The target is ribonuclease P protein subunit p14-like, from Centruroides.

Target sequence: MEFLEEASPYKDKEFCYLDVFLEFDRNYENEIDENHFKCIVVQALQQMFGIVGSAIDIDVLKYREEDRRAFLRCPGKKVEKVRIALTIFSSYENVNCCFRINKVTPDLTSLSKNT

Starting binder: GEEQRRSDVAAVVLVLIGRVRRLTEGVPLRLRALAKLRSLIESGVLQEVAEDMVDENSPEEVQAYFAENREDIARAAQ

Predicted structure:
């Protein structure tokens, strides 16, 4: 009932930015560097949408390994796919996890205010 | 044509609904972001996403997607 063409205010924007953390319940001791983090994001997209739906240009603009926090950039018309995939992702290498999406914004300067 | 596109979009929506049900089955309640996602998905965001997927891919790729995801389509009918 509530499908709205305007449900995504980011659709008309060339880019959208996400501030996210990858959190594990416990017992995940391996390091996750920036390239690995990007692979996990891609895996989340593939898990949700399959190969057909997962061809999305994702850039990691900044990554802090200490707390697995990333600033991601994606096309504005793809941000809802990214949000869905990250929200659904709940297990990595048999360890429970979740992405925490702190902010979604078409304005890169808005990300710096959150740090 | 338009009838085929509309039929394909509907089928993709079923795949996505079934996929969400499968991936969220058994997820602990402490991951309550999933309940919010279910609400967003039921709001019609999946229709928008499905339209993009159908429009961005060849008919052959879309048909392969249906074949690969028959179980999720069936799960959505549950």

Every structure and binding outcome here is predicted by computation, and none has been measured.

Q: In the starting binder, R19 hydrogen-bonds to the backbone of target Q47 and M48, E48 forms a salt bridge with target K11, and Y65 hydrogen-bonds to target F49's backbone while resting against F49 and V52. What happens with R19F, E48N and Y65M?

A: The mutant scores far below the starting design, which remains the incumbent, our best so far. It cannot be placed reliably on the target. Giving up these polar contacts together probably costs too much, though no single change can be blamed.

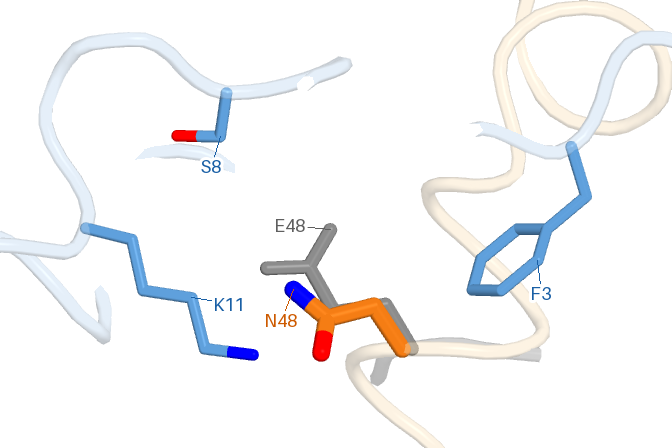
E48N, with the mutant laid onto the earlier pose near target F3, S8 and K11 (old side chain gray, new one orange, target residues blue). In every panel, a dashed line is a polar contact in that particular model; the text follows the consensus of the predictions, so the two can differ.

Q: Binder R30 pairs with target D25, binder Q47 has no lasting contact, and Y65 lies against target F49 and V52. How do R30S, Q47S and Y65W fare?

A: The combination is computed to be strongly unfavorable, and no trustworthy pose emerges. Serine cannot replace the salt bridge and tryptophan lacks tyrosine's hydroxyl, so either might matter.

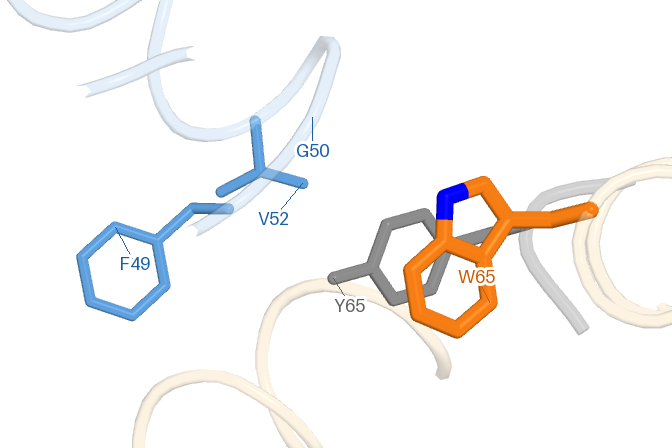
Y65W beside target F49, G50 and V52.

Q: Binder G44 sits in a loop and makes no regular contact with the target. What does G44A do?

A: It scores below the incumbent. Alanine makes no lasting contact either, so the explanation may lie in the loop: glycine allows backbone angles that other residues resist.

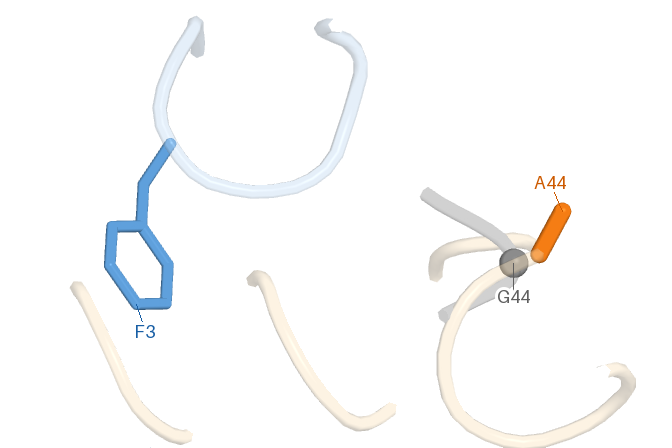
G44A near target F3.

Q: Binder L23 nestles against target Q47, M48 and I88, L31 meets target C98, and I41 has no consistent partner. What about L23F, L31I and I41A?

A: This mutant is computed to be unfavorable. F23 keeps only target Q47, neither I31 nor A41 holds a contact, and binder R30 loses its bridge to target D25. The ring may fit poorly where leucine lay, although the other changes could contribute.

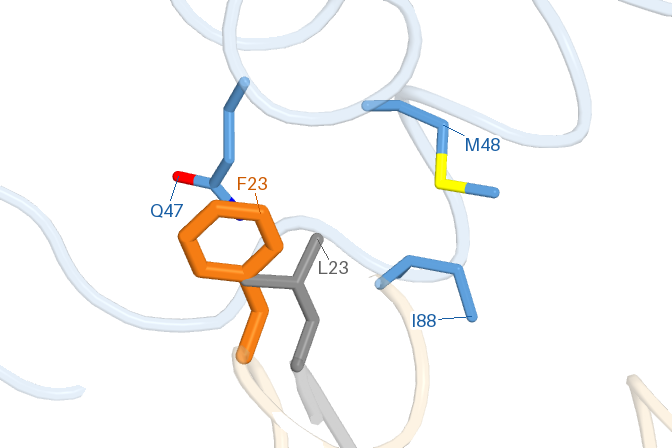
L23F with target Q47, M48 and I88.

Q: Binder Q47 is free of stable contacts, E61 grazes target V52, and Y65 holds target F49 and V52. Where do Q47F, E61D and Y65W lead?

A: Far below the incumbent, with the binder's placement left uncertain. Every mutant so far that replaces Y65 has lost a reliable pose, which suggests the tyrosine matters, though it never changes alone.

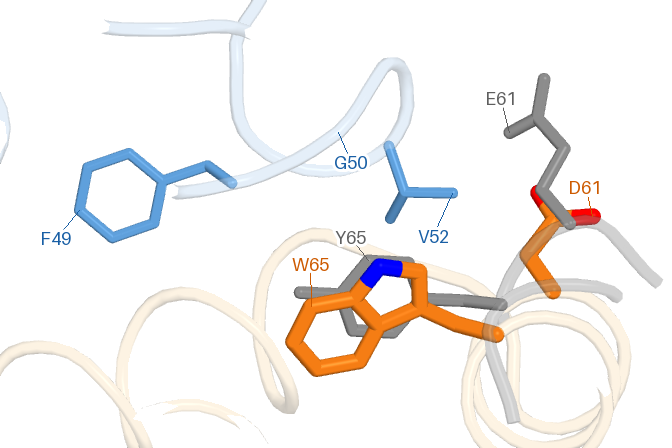
Y65W and E61D with target F49, G50 and V52.

Q: Return to binder G44, the loop residue without a target partner. How does G44V compare?

A: Valine is computed to be unfavorable. It gains no lasting contact, the binder shifts, and Y65 loses its hydrogen bond to target F49. Taken with alanine, this suggests the loop needs glycine's flexibility or small size.

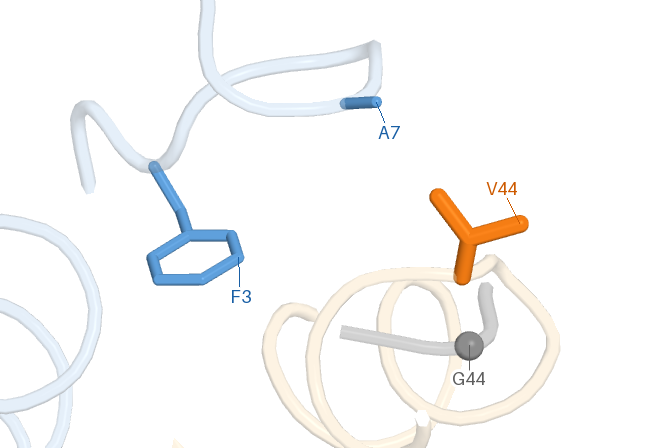
G44V near target F3 and A7.

Q: Binder V27, in the loop after the first helix, only brushes target S90. What comes of V27R?

A: The mutant scores above the incumbent and takes its place. R27 lies along target S90 and S91 and hydrogen-bonds to S91 and N96, while binder L40 gains contact with target R83. Arginine's reach and hydrogen-bond donors seem to suit this polar loop, outweighing some lost contacts at binder E56, N57 and Y65.

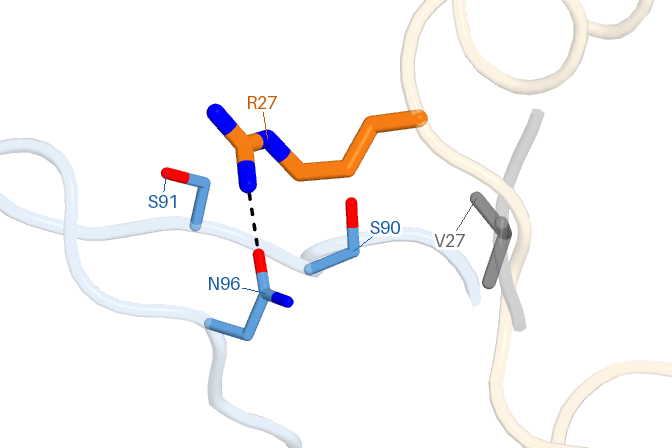
V27R with target S90, S91 and N96.

Q: Binder L29, on the second helix, leans against target I88. What is the effect of L29N?

A: It scores about level, so the incumbent stays. N29 hydrogen-bonds to target I88's backbone, and binder P28 and M53 gain contacts with target N96 and F49, but T24 and R27 lose some packing. The gains and losses apparently cancel.

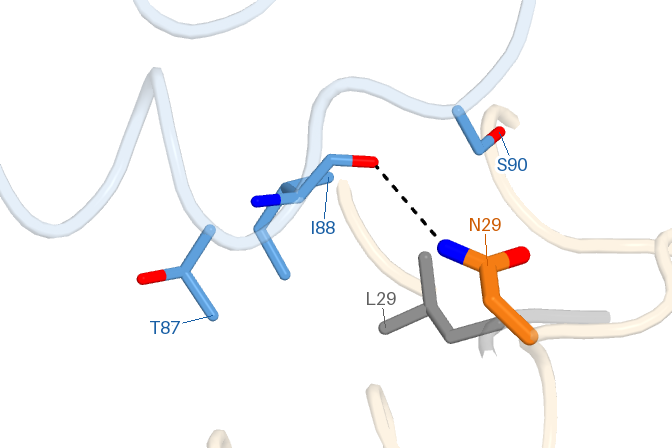
L29N with target T87, I88 and S90.

Q: Binder V15 has no regular partner, R27 hydrogen-bonds to target S91 and N96, and V45 touches target E80 and I84. What follows from V15I, R27K and V45T?

A: The result is computed to be unfavorable. I15 finds no partner, K27 merely skims the target loop, T45 loses target I84, and binder R30 loses its salt bridges. Lysine keeps the charge, so the missing hydrogen bonds may matter, as may the more polar threonine.

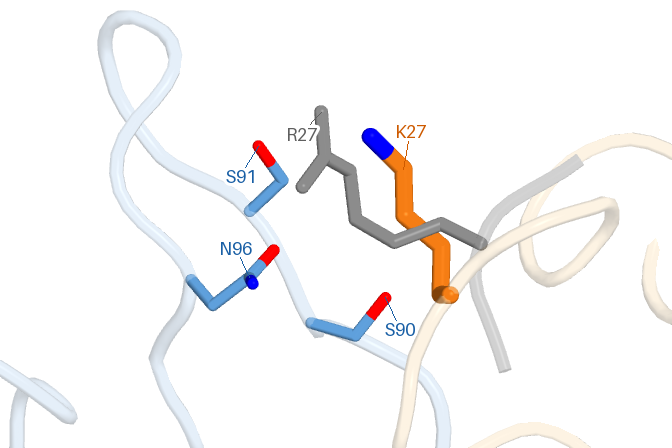
R27K with target S90, S91 and N96.

Q: Binder R19 bonds to the backbone of target Q47 and M48, L37 touches target I88, and L40 touches target R83 and I84. How do R19K, L37I and L40M do?

A: Together they score below the incumbent. I37 keeps target I88 and M40 trades R83 for I88, while K19 retains the bond to Q47 but not to M48. Binder L16, V20 and L23 all lose contact with target M48, a loosening that probably outweighs gains at L23 and Y65.

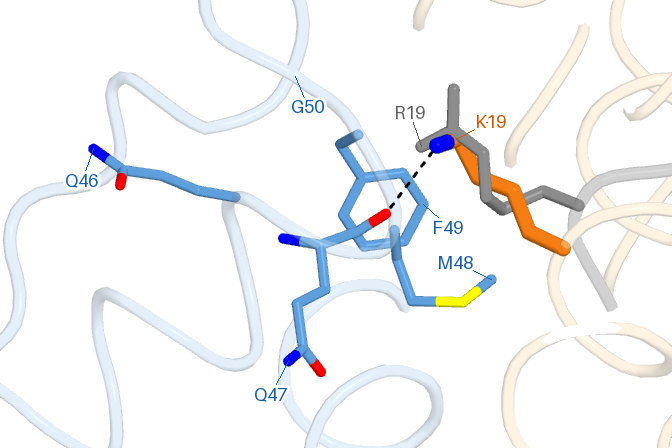
R19K beside target Q46 through G50.

Q: Binder V62, on the fourth helix, has no sustained contact with the target. Does V62I matter?

A: The change is computed to be roughly neutral, and the incumbent stands. I62 makes no lasting contact either, though binder M53 picks up target V52. An extra methyl group away from the interface seems easily tolerated.

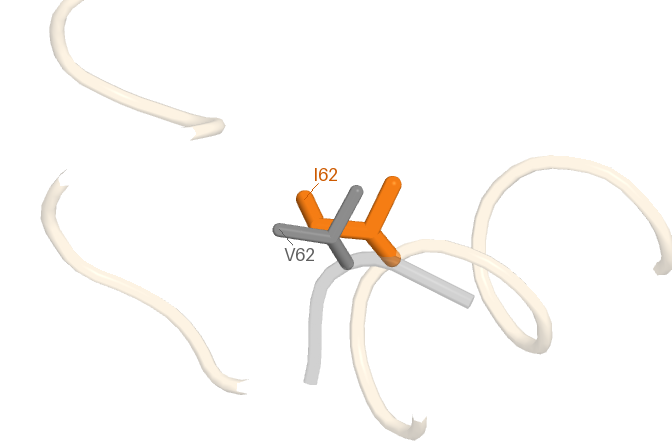
V62I, with no target residue close enough to be drawn.

Q: Binder L23 touches target Q47, M48 and I88, L29 touches I88, and R30 bridges to target E23 and D25. What about L23M, L29E and R30N?

A: This mutant scores far below the incumbent. M23 loses target M48, N30 has no stable partner, and E29 lands near target D25 as the pose shifts. Removing a positive charge and adding a negative one beside acidic target residues is a plausible cause.

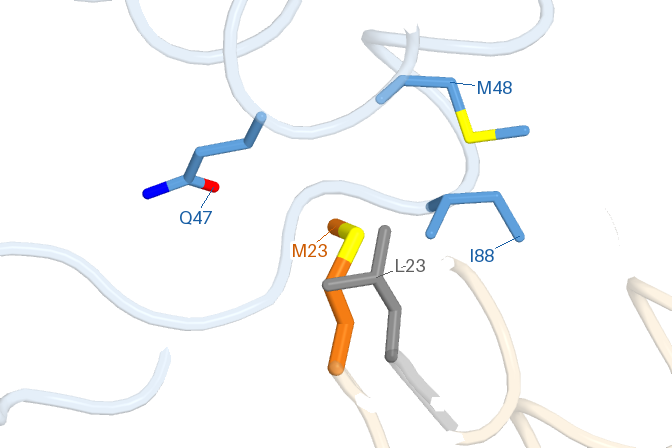
L23M with target Q47, M48 and I88.

Q: Binder V12 has no lasting contact, L29 rests against target I88, and K36 against target T87. What happens with V12I, L29N and K36F?

A: The set is computed to be favorable, and all three changes enter the new incumbent. F36 covers target I84 as well as T87, N29 lightly touches target T87 through S90, and I12 has no partner. Binder L23 gains a backbone hydrogen bond to target S90, while R30's salt bridges disappear. Since L29N alone was neutral, the ring's hydrophobic packing is an appealing explanation, but K36F is never isolated.

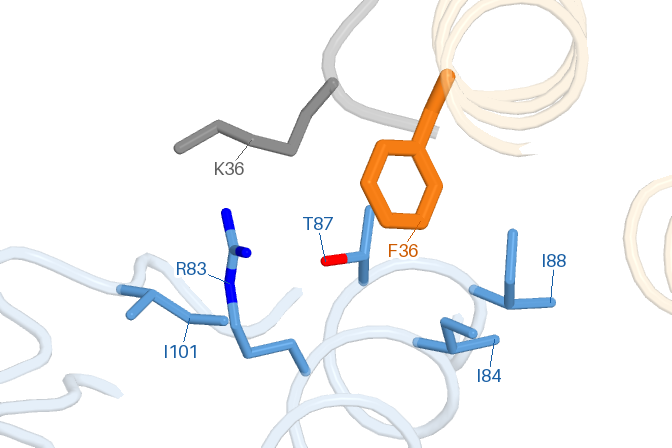
K36F with target R83, I84, T87, I88 and I101.

Q: Binder R27 hydrogen-bonds to target S91 and N96, S43 grazes target E5, and Y65 holds target F49 and V52. How do R27Y, S43L and Y65V compare?

A: They score far below the incumbent. Y27 touches only target S90, V65 loses its hold, and L43 meets target L4. That new contact probably cannot repay the hydrogen bonds lost at both ends of the interface.

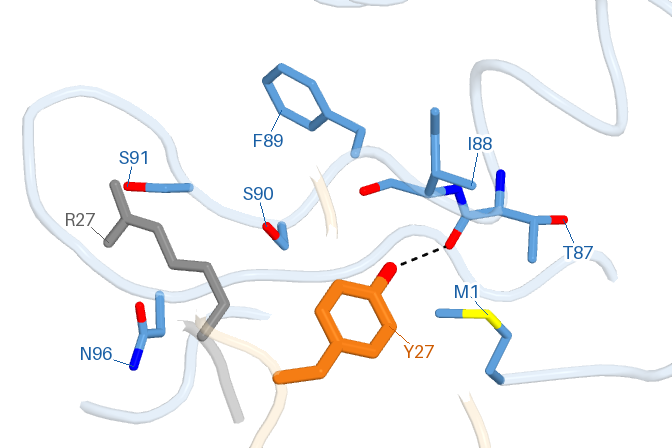
R27Y with target residues including S90, S91 and N96.

Q: Binder E48, on the third helix, forms a salt bridge with target K11. What does E48M do?

A: The score is essentially unchanged, and the incumbent is kept. The methionine lies against target S8 and E80, so packing appears to compensate for the lost charge pair.

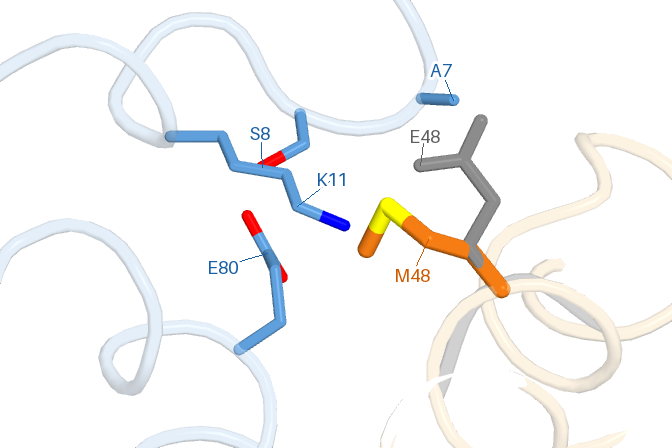
E48M with target A7, S8, K11 and E80.

Q: Binder R27 bonds to target S91 and N96, A33 brushes target I88, and F36 covers target I84 and T87. What comes of R27F, A33L and F36L?

A: The mutant is computed to be strongly unfavorable. F27 retains only target S90, L33 holds no contact, and L36 just skims target M1 and T87. Losing both arginine's hydrogen bonds and the ring's packing at 36 is the likely reason.

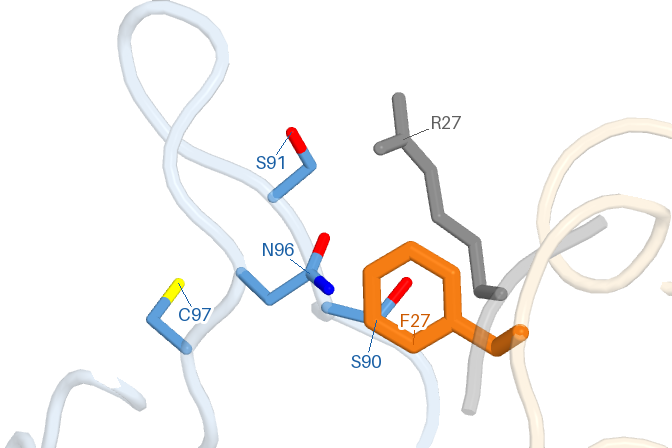
R27F with target S90, S91, N96 and C97.

The best design overall carries V12I, V27R, L29N and K36F. It scores far above the start, and its predicted interface is confident.

Final binder: GEEQRRSDVAAIVLVLIGRVRRLTEGRPNRLRALAFLRSLIESGVLQEVAEDMVDENSPEEVQAYFAENREDIARAAQ

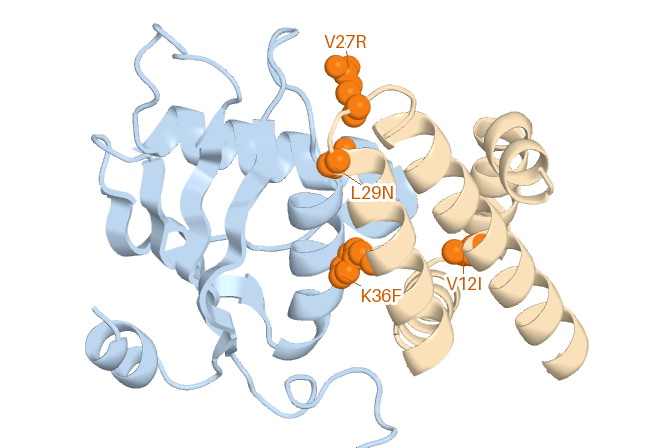
The final complex, with the target pale blue, the binder pale orange and the side chains that differ from the start as orange spheres.

So what does this target want? The predictions favor a hydrophobic center, with binder L16, V20, L23, V49 and M53 covering target M48, F49 and I88, and F36 and L40 against target I84. Around it they favor hydrogen-bond donors: arginine at binder 19 and tyrosine at 65 for the backbone of target Q47 through F49, and arginine at 27 for target S91 and N96, the clearest single gain. Binder E48, D52 and E56 meet target K11, K78 and K81, although methionine does about as well at 48.

The predictions argue against alanine or valine at binder G44. Less firmly, since these changes came in groups, they also discourage replacing binder R19, L23, R27 or Y65, even with similar residues, and placing a negative charge near target D25.